# Designing a minibinder against a Micrococcales DUF6457 protein

This site posed a mixed chemical problem: covering a largely apolar helical surface, rich in leucine, proline and glycine, while accommodating polar groups such as Tyr53, Arg45 and His41. The target was a DUF6457 domain-containing protein from Micrococcales, possibly a single domain of it. All structures and effects on binding described here were computed, not measured.

Target sequence: MTDQHLPNLTEWLEMVAVELDLPSDVVAPGPILEMTKDVAHGIVRPGAPTSSYLVGVALGLRLAAQSEAGEDTVPAEDQLKELSEQVRDLVARTRRDAGVDTDPKD

Starting binder, 79 residues: PSRKEEVRELMLEKFGANLMRVVERYGGKLSPQNVALIMSFAMIGFEVFLNPDGEEEEEEWDEEDERDVDEFIEFLQNL

Predicted structure:
């Protein structure tokens, strides 16, 4: 019964992070997946790899700045969620400004 | 090598080169682990680009797919 099933994506990435000696709190595919799907469907399909790359760069620079300042109060996973949400909000705002995102109740 | 592999390789080359410029600009403050993480996020985004609806079945690119691919290639070549 136990351990008869293959891991799901989250469990797999945690196993990979352990195998590669990476901090597990920086492996959070859900926020990236949700964000990239919003960009691909809502803006332009190539935005998926480009936006995810830029979020990675932004996160990396934030973590470096925190380490240099001796600050480590915000977990990397929470920062990734924040950055991903900022991009998702931008998608929604951009669609609204372009007139392609009408009132969802109508 | 398939066209999908050619696009993936081009992405990794261009994002890698851009990332090296970022590392140089910020005095090497990005750790090797952060560099690896950044590139892994790009790979995740590329998988969504290849299959945005999460379909289990692989399909050949149609004309709309090829336009998206051409747009991405143009972006990469100007990066």
């Amino acid at each position: 019964m136990t351990d008869q099933h293959l891991p799901n994506l989250t469990e797999w990435l945690e196993m990979v992070a352990v195998e590669l000696d990476l901090p597990s709190d920086v492996v959070a595919p859900g926020p990236i997946l949700e964000m990239t799907k919003d960009v691909a469907h809502g803006i332009v399909r190539p935005g998926a790899p480009t936006s995810s790359y830029l979020v990675g760069v932004a996160l990396g620079l934030r973590l470096a700045a925190q380490s240099e300042a001796g600050e480590d109060t915000v977990p990397a996973e929470d920062q990734l969620k924040e950055l991903s949400e900022q991009v998702r909000d931008l998608v929604a705002r951009t669609r609204r400004d372009a007139g392609v995102d009408t009132d969802p109740k109508d | 090598p398939s066209r999908k592999e050619e696009v993936r390789e081009l992405m990794l080359e261009k994002f890698g080169a851009n990332l090296m410029r970022v590392v140089e600009r910020y005095g090497g403050k990005l750790s090797p682990q952060n560099v690896a993480l950044i590139m892994s996020f790009a790979m995740i985004g590329f998988e969504v680009f290849l299959n945005p609806d999460g379909e289990e079945e692989e399909e050949e690119w149609d004309e709309e797919d090829e336009r998206d691919v051409d747009e991405f290639i143009e972006f990469l070549q100007n990066l």

The binder's first helix lay against target Tyr53, its second ran from target Ile32 to Gly56, and its third met target Arg45, Pro46 and Thr50. Each trial edited the working design, the best so far, and was compared with it.

## Trial 1: F15W, D65N

Binder Phe15 rested on target Pro49, Thr50 and Tyr53, while Asp65 formed a salt bridge with target Arg45. F15W with D65N was predicted to be strongly affinity-reducing. No reliable pose emerged; the larger indole may have crowded the site, though the lost charge was also a candidate.

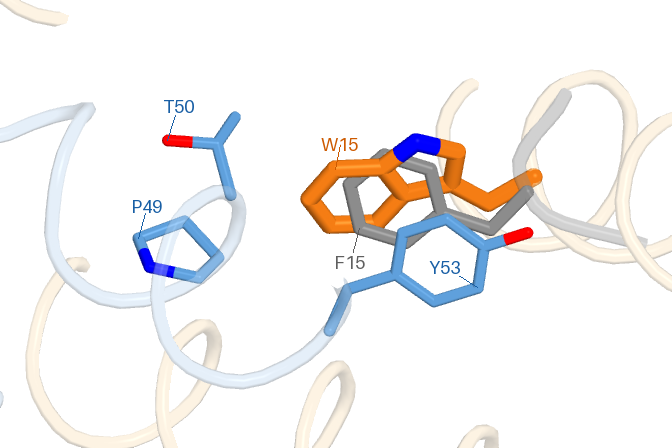
F15W overlaid on the earlier pose, with the old side chain gray, the new orange, and target Pro49, Thr50 and Tyr53 blue. The close-ups each come from a single predicted structure, whose polar contacts are dashed; the text goes by what most predictions agree on, which may be fewer bonds.

## Trial 2: K29Y, D68L, F72M

Binder Lys29 and Asp68 paired with target Glu68 and Arg45, respectively, and Phe72 covered target Pro46, Pro49 and Thr50. Once K29Y, D68L and F72M were introduced, the modelled interaction weakened greatly. Both salt bridges gave way to packing alone and Met72 missed target Pro46, plausibly a cumulative loss.

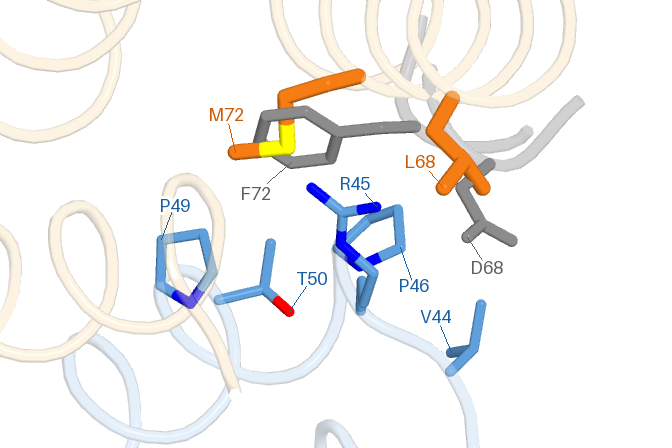
F72M and D68L beside target Arg45, Pro46, Pro49 and Thr50.

## Trial 3: L30A, I38V

Binder Leu30 touched target Gly60 and Leu61; Ile38 touched target Tyr53, Gly56 and Val57. L30A with I38V gave steady predicted binding. Ala30 lost contact, but Val38 kept the same partners, and added packing on target Leu13 and Leu59 may have compensated.

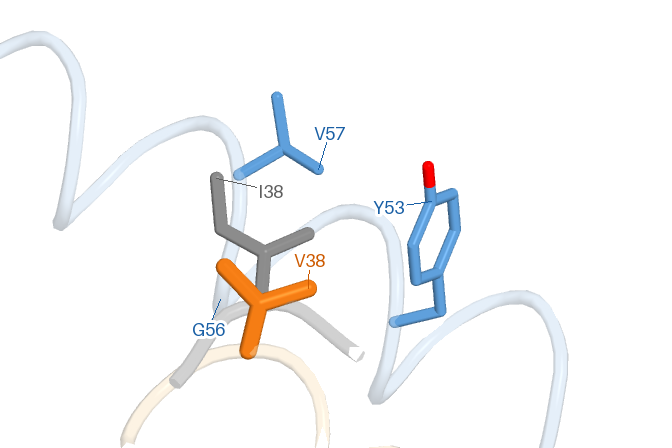
I38V against target Tyr53, Gly56 and Val57.

## Trial 4: Q33E, L37V, L50M

Binder Gln33 had no stable contact, Leu37 grazed target Val26 and Leu59, and Leu50 had a backbone hydrogen bond with target Arg45. With Q33E, L37V and L50M, predicted affinity fell. Glu33 and Val37 made no lasting contact, and Met50 lost the hydrogen bond, perhaps through a backbone shift.

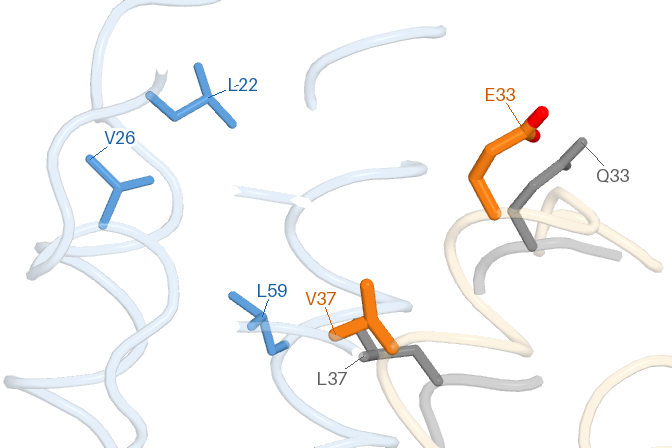
L37V and Q33E near target Leu22, Val26 and Leu59.

## Trial 5: N18H, V69A

Binder Asn18 packed against and hydrogen-bonded to target Tyr53; Val69 lay off the interface. The N18H/V69A variant seemed, in the model, to bind more strongly, and it became the working design. His18 kept both interactions and Ala69 added none. An imidazole may suit the tyrosine ring better, but the contacts did not explain the gain.

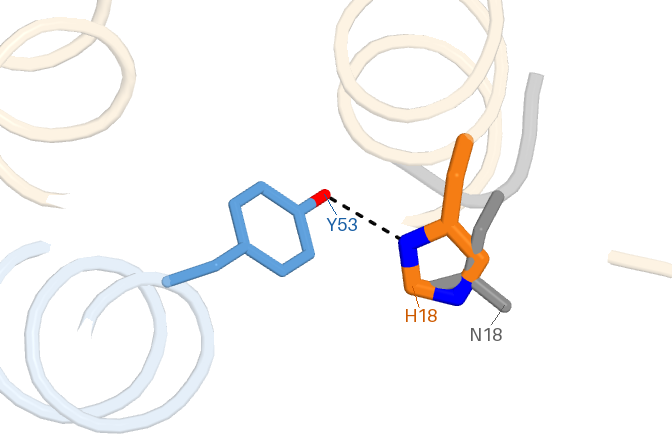
N18H beside target Tyr53.

## Trial 6: F15V, D53E, F72Q

Binder Phe15 and Phe72 shared target Pro49 and Thr50, and Asp53 brushed target His41. F15V, D53E and F72Q together were classed as sharply reducing predicted affinity. The complex could not be modelled confidently, probably because both rings had left one largely apolar patch.

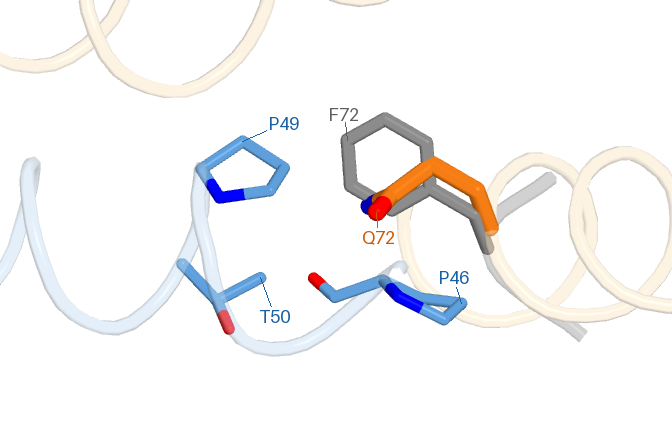
F72Q near target Pro46, Pro49 and Thr50.

## Trial 7: M11R, L50K, P52I

Binder Met11 grazed target Pro49, while the backbones of Leu50 and Pro52 hydrogen-bonded to target Arg45 and His41, respectively. After M11R, L50K and P52I, the computed interaction was much weaker. The pose became uncertain. Added positive charge near target Arg45, or a loop loosened by losing proline, could have been responsible.

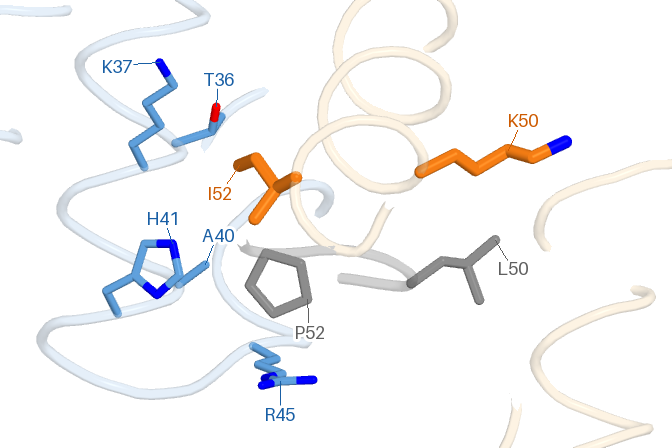
P52I and L50K near target Lys37, His41 and Arg45.

## Trial 8: A42Y, D68Y

Binder Ala42 sat against target Tyr53, and Asp68 was salt-bridged to target Arg45. Introducing A42Y and D68Y gave far looser predicted binding. Tyr42 reached target Pro49, while binder Phe15 lost its packing there and on Thr50. Tyr68 touched target Val44, Arg45 and Pro46 but could not replace the charge pair. Either disruption may have mattered.

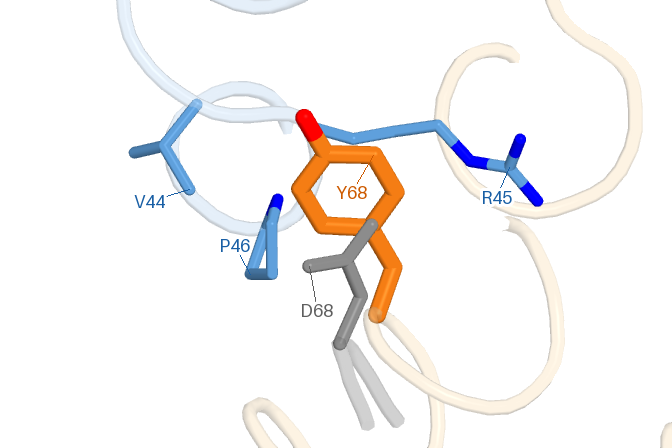
D68Y beside target Val44, Arg45 and Pro46.

## Trial 9: F41D, Q77E

Binder Phe41 occupied a pocket of target Ile32, Ser52, Gly56 and Leu80; Gln77 made no stable contact. F41D and Q77E lowered the expected affinity. Asp41 kept the backbone hydrogen bond to target Ser52 but no longer reached Leu80, and Glu77 stayed clear. Desolvating a carboxylate in this greasy pocket was the likely cost.

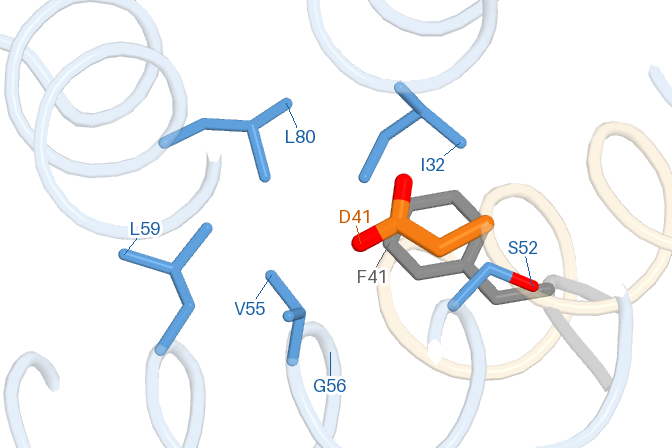
F41D among target Ile32, Ser52, Gly56 and Leu80.

## Trial 10: P1M, V22T, I38T

Binder Pro1 was away from the target, Val22 touched target Leu61, and Ile38 lay over target Gly56. The P1M/V22T/I38T variant was predicted to bind about as strongly as the working design. Thr22 only grazed target Val57, but Thr38 hydrogen-bonded to the target's Gly56 backbone, possibly offsetting lost packing.

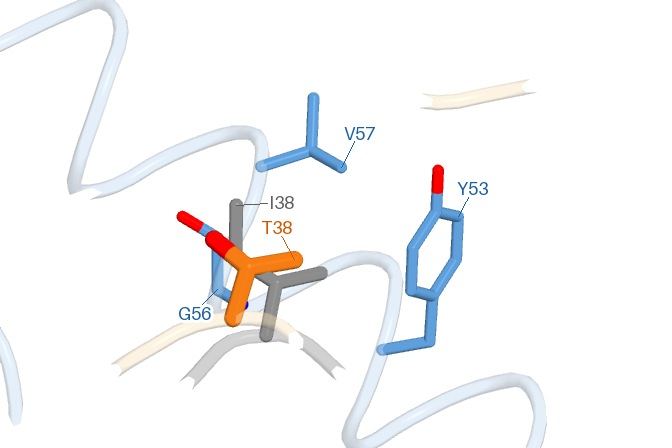
I38T against target Tyr53, Gly56 and Val57.

## Trial 11: S40W, E57I, D65E

Binder Ser40 lacked a steady partner, while Glu57 and Asp65 both paired with target Arg45. S40W, E57I and D65E were computed to be affinity-neutral together. Trp40 reached target Leu13, Val16, Ala17 and Leu22, Glu65 kept its salt bridge, and Ile57 lost contact. Gain and loss may have cancelled.

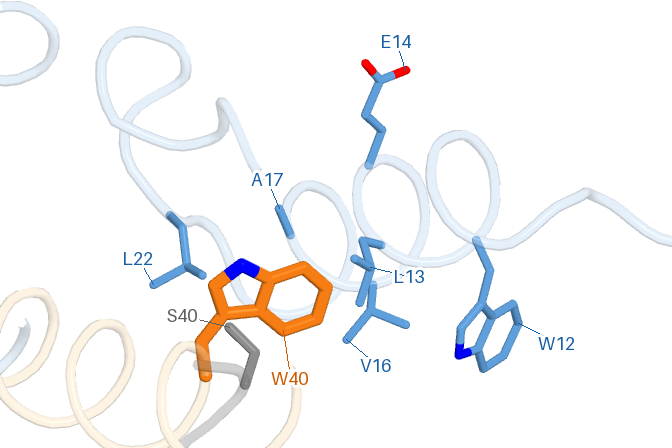
S40W near target Leu13, Val16, Ala17 and Leu22.

## Trial 12: E71H, F72L

Binder Glu71 and Phe72 both touched target Pro46, with Phe72 extending to Pro49 and Thr50. With E71H and F72L in place, the modelled interaction persisted essentially unaltered. His71 stayed on target Pro46 and Leu72 covered both prolines, suggesting that an aliphatic side chain could serve here.

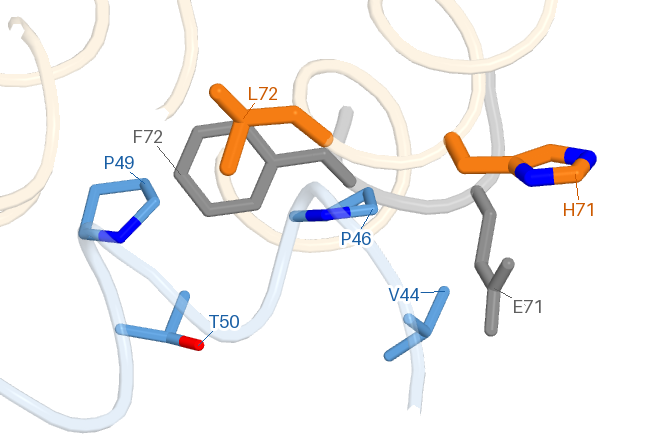
F72L and E71H beside target Pro46, Pro49 and Thr50.

## Trial 13: H18V, G45Y, E71L

Binder His18 engaged target Tyr53, Gly45 lightly touched target Thr36, Ala48, Pro49 and Ser52, and Glu71 met target Pro46. H18V, G45Y and E71L produced much looser predicted binding. No dependable pose was found. Tyrosine probably could not fit where glycine let the helices approach, and valine lacked histidine's hydrogen-bonding groups.

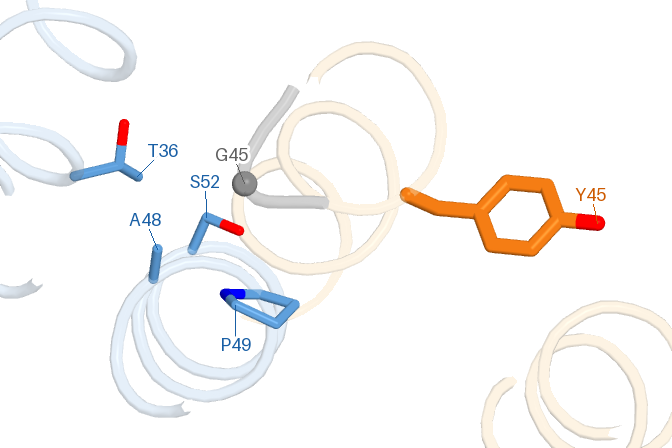
G45Y overlaid on the earlier pose, with target Thr36, Ala48, Pro49 and Ser52.

## Trial 14: F15L, M39Y, G45V

Binder Phe15 packed against target Tyr53, Met39 brushed it, and Gly45 faced target Ala48 and Pro49. Under F15L, M39Y and G45V, computed affinity fell steeply. The binder's placement was unresolved. Even valine may have been too large at position 45, although losing the Phe15 ring was another explanation.

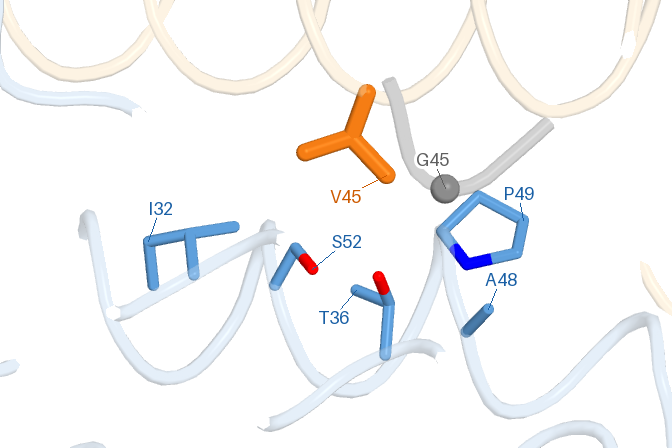
G45V near target Thr36, Ala48, Pro49 and Ser52.

## Trial 15: S40M, G45F, F49I

Binder Ser40 had no stable contact, Gly45 lay close to the target, and Phe49 covered target Arg45, Pro46 and Pro49. The S40M/G45F/F49I variant appeared to bind far less strongly in the prediction. Again no trustworthy pose formed. Every replacement of binder Gly45 had ended this way, suggesting a steric limit, though none was tested alone.

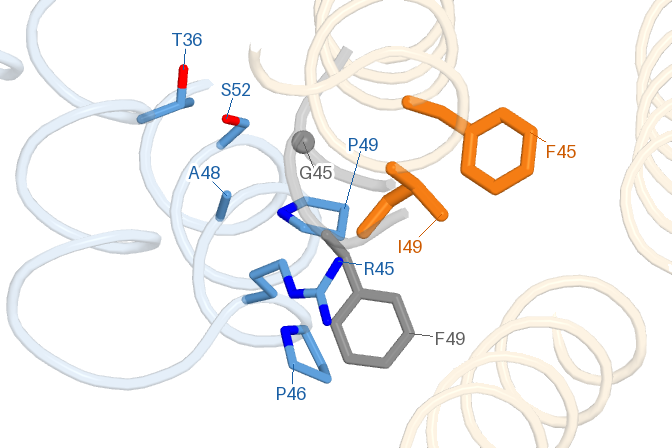
F49I and G45F near target Arg45, Pro46, Ala48 and Pro49.

## Trial 16: I44R, D65Y, E71L

Binder Ile44 nestled against target Pro29, Ile32 and Leu33, Asp65 paired with target Arg45, and Glu71 touched target Pro46. I44R, D65Y and E71L were predicted to reduce affinity. Arg44 merely grazed target Leu13 and Ala28, Tyr65 packed on target Arg45 without a salt bridge, and Leu71 made only slight contact. Arginine likely suited the apolar patch poorly.

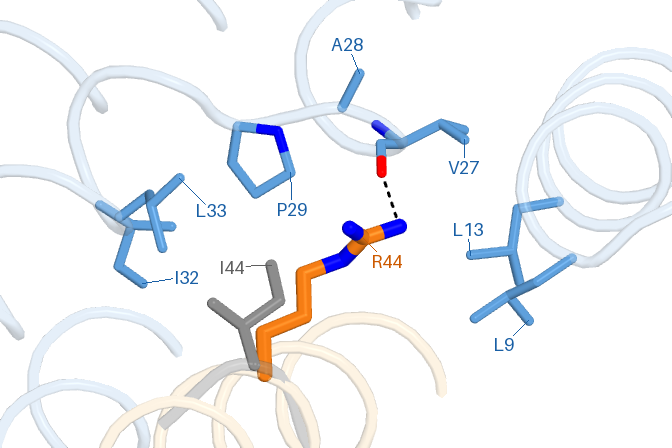
I44R near target Leu13, Pro29, Ile32 and Leu33.

## Trial 17: A42M, D65N

Binder Ala42 touched target Tyr53, and Asp65 paired with target Arg45. Once A42M and D65N were made, the computed interaction stayed about the same. Met42 took over packing on target Pro49 from binder Phe15, and Asn65 hydrogen-bonded to target Arg45. That tolerance pointed to F15W as the likelier problem in trial 1.

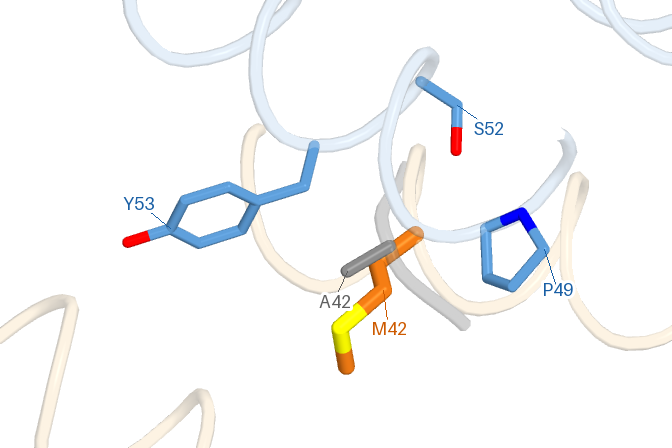
A42M beside target Pro49, Ser52 and Tyr53.

## Trial 18: K14Q, N34L, F41L

Binder Lys14 had no steady contact, Asn34 skimmed target Gly60 and Leu63, and Phe41 filled the pocket by target Ile32. K14Q, N34L and F41L gave tighter predicted binding and were carried forward. Gln14 stayed clear, Leu34 packed on target Leu63, and Leu41 retained target Ile32, Leu80 and the Ser52 backbone bond. The new leucine pairing plausibly helped, while Leu41, unlike aspartate, kept the pocket apolar.

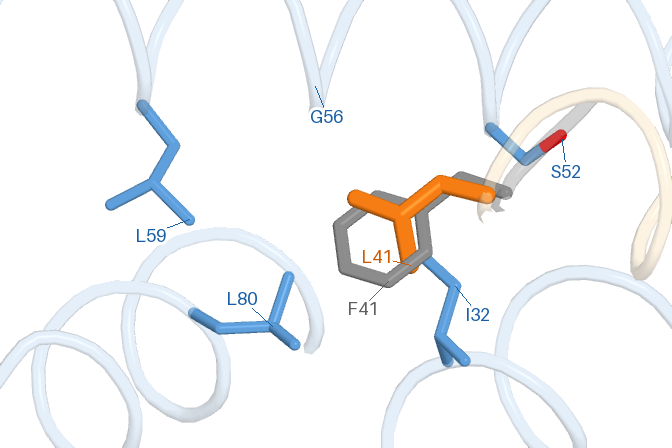
F41L among target Ile32, Ser52, Gly56 and Leu80.

## Trial 19: P1S, V23N, Y26N

Binder Pro1 and Val23 made no stable contacts, and Tyr26 leaned on target Leu61. With P1S, V23N and Y26N, modelled affinity rose, and all three were kept. Asn26 still touched target Leu61; Ser1 and Asn23 stayed clear. Binder Leu19, Lys29 and Leu34 picked up contacts with target Tyr53, Glu68 and Gly60, respectively, suggesting an indirect gain from better seating.

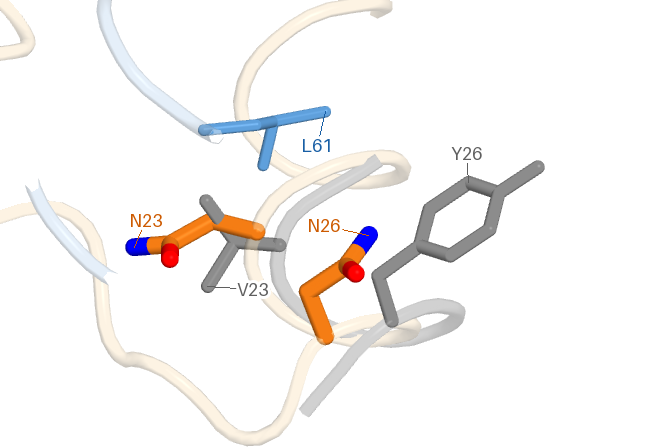
Y26N and V23N near target Leu61, with the old binder overlaid on the new pose.

## The best design and what the target wanted

The best design carried P1S, K14Q, N18H, V23N, Y26N, N34L, F41L and V69A. It had a confidently modelled interface and was predicted to bind far better than the start.

Final binder: SSRKEEVRELMLEQFGAHLMRVNERNGGKLSPQLVALIMSLAMIGFEVFLNPDGEEEEEEWDEEDERDADEFIEFLQNL

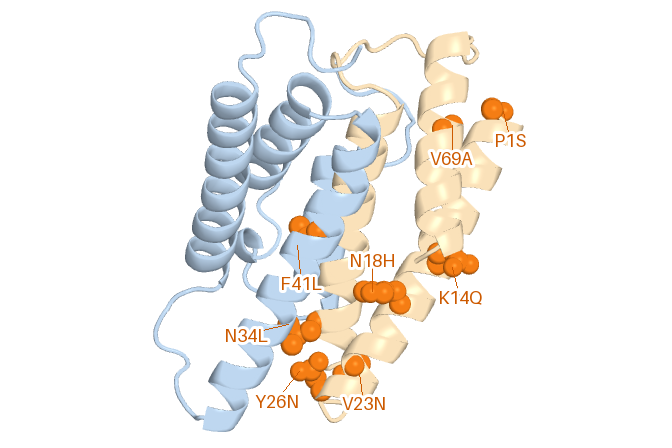
The final complex, with the target pale blue, the binder pale orange and changed side chains as orange spheres.

Because edits came in groups, individual preferences remained inferences. The predictions favored binder Phe15 and a hydrogen-bonding His18 against target Tyr53, with Phe49 and a hydrophobic residue at 72 over target Pro46 and Pro49. Along the second helix they favored apolar Leu34, Leu41 and Ile44, with Val48 retained throughout, and isoleucine, valine or threonine at 38. Target Arg45 appeared to want binder Asp68, plus an acid or amide at 65.

The predictions argued against enlarging binder Gly45, replacing Phe15, putting charge at 41 or 44, exchanging Asp68 for a hydrophobic residue, or disturbing the backbone hydrogen bonds at Leu50 and Pro52.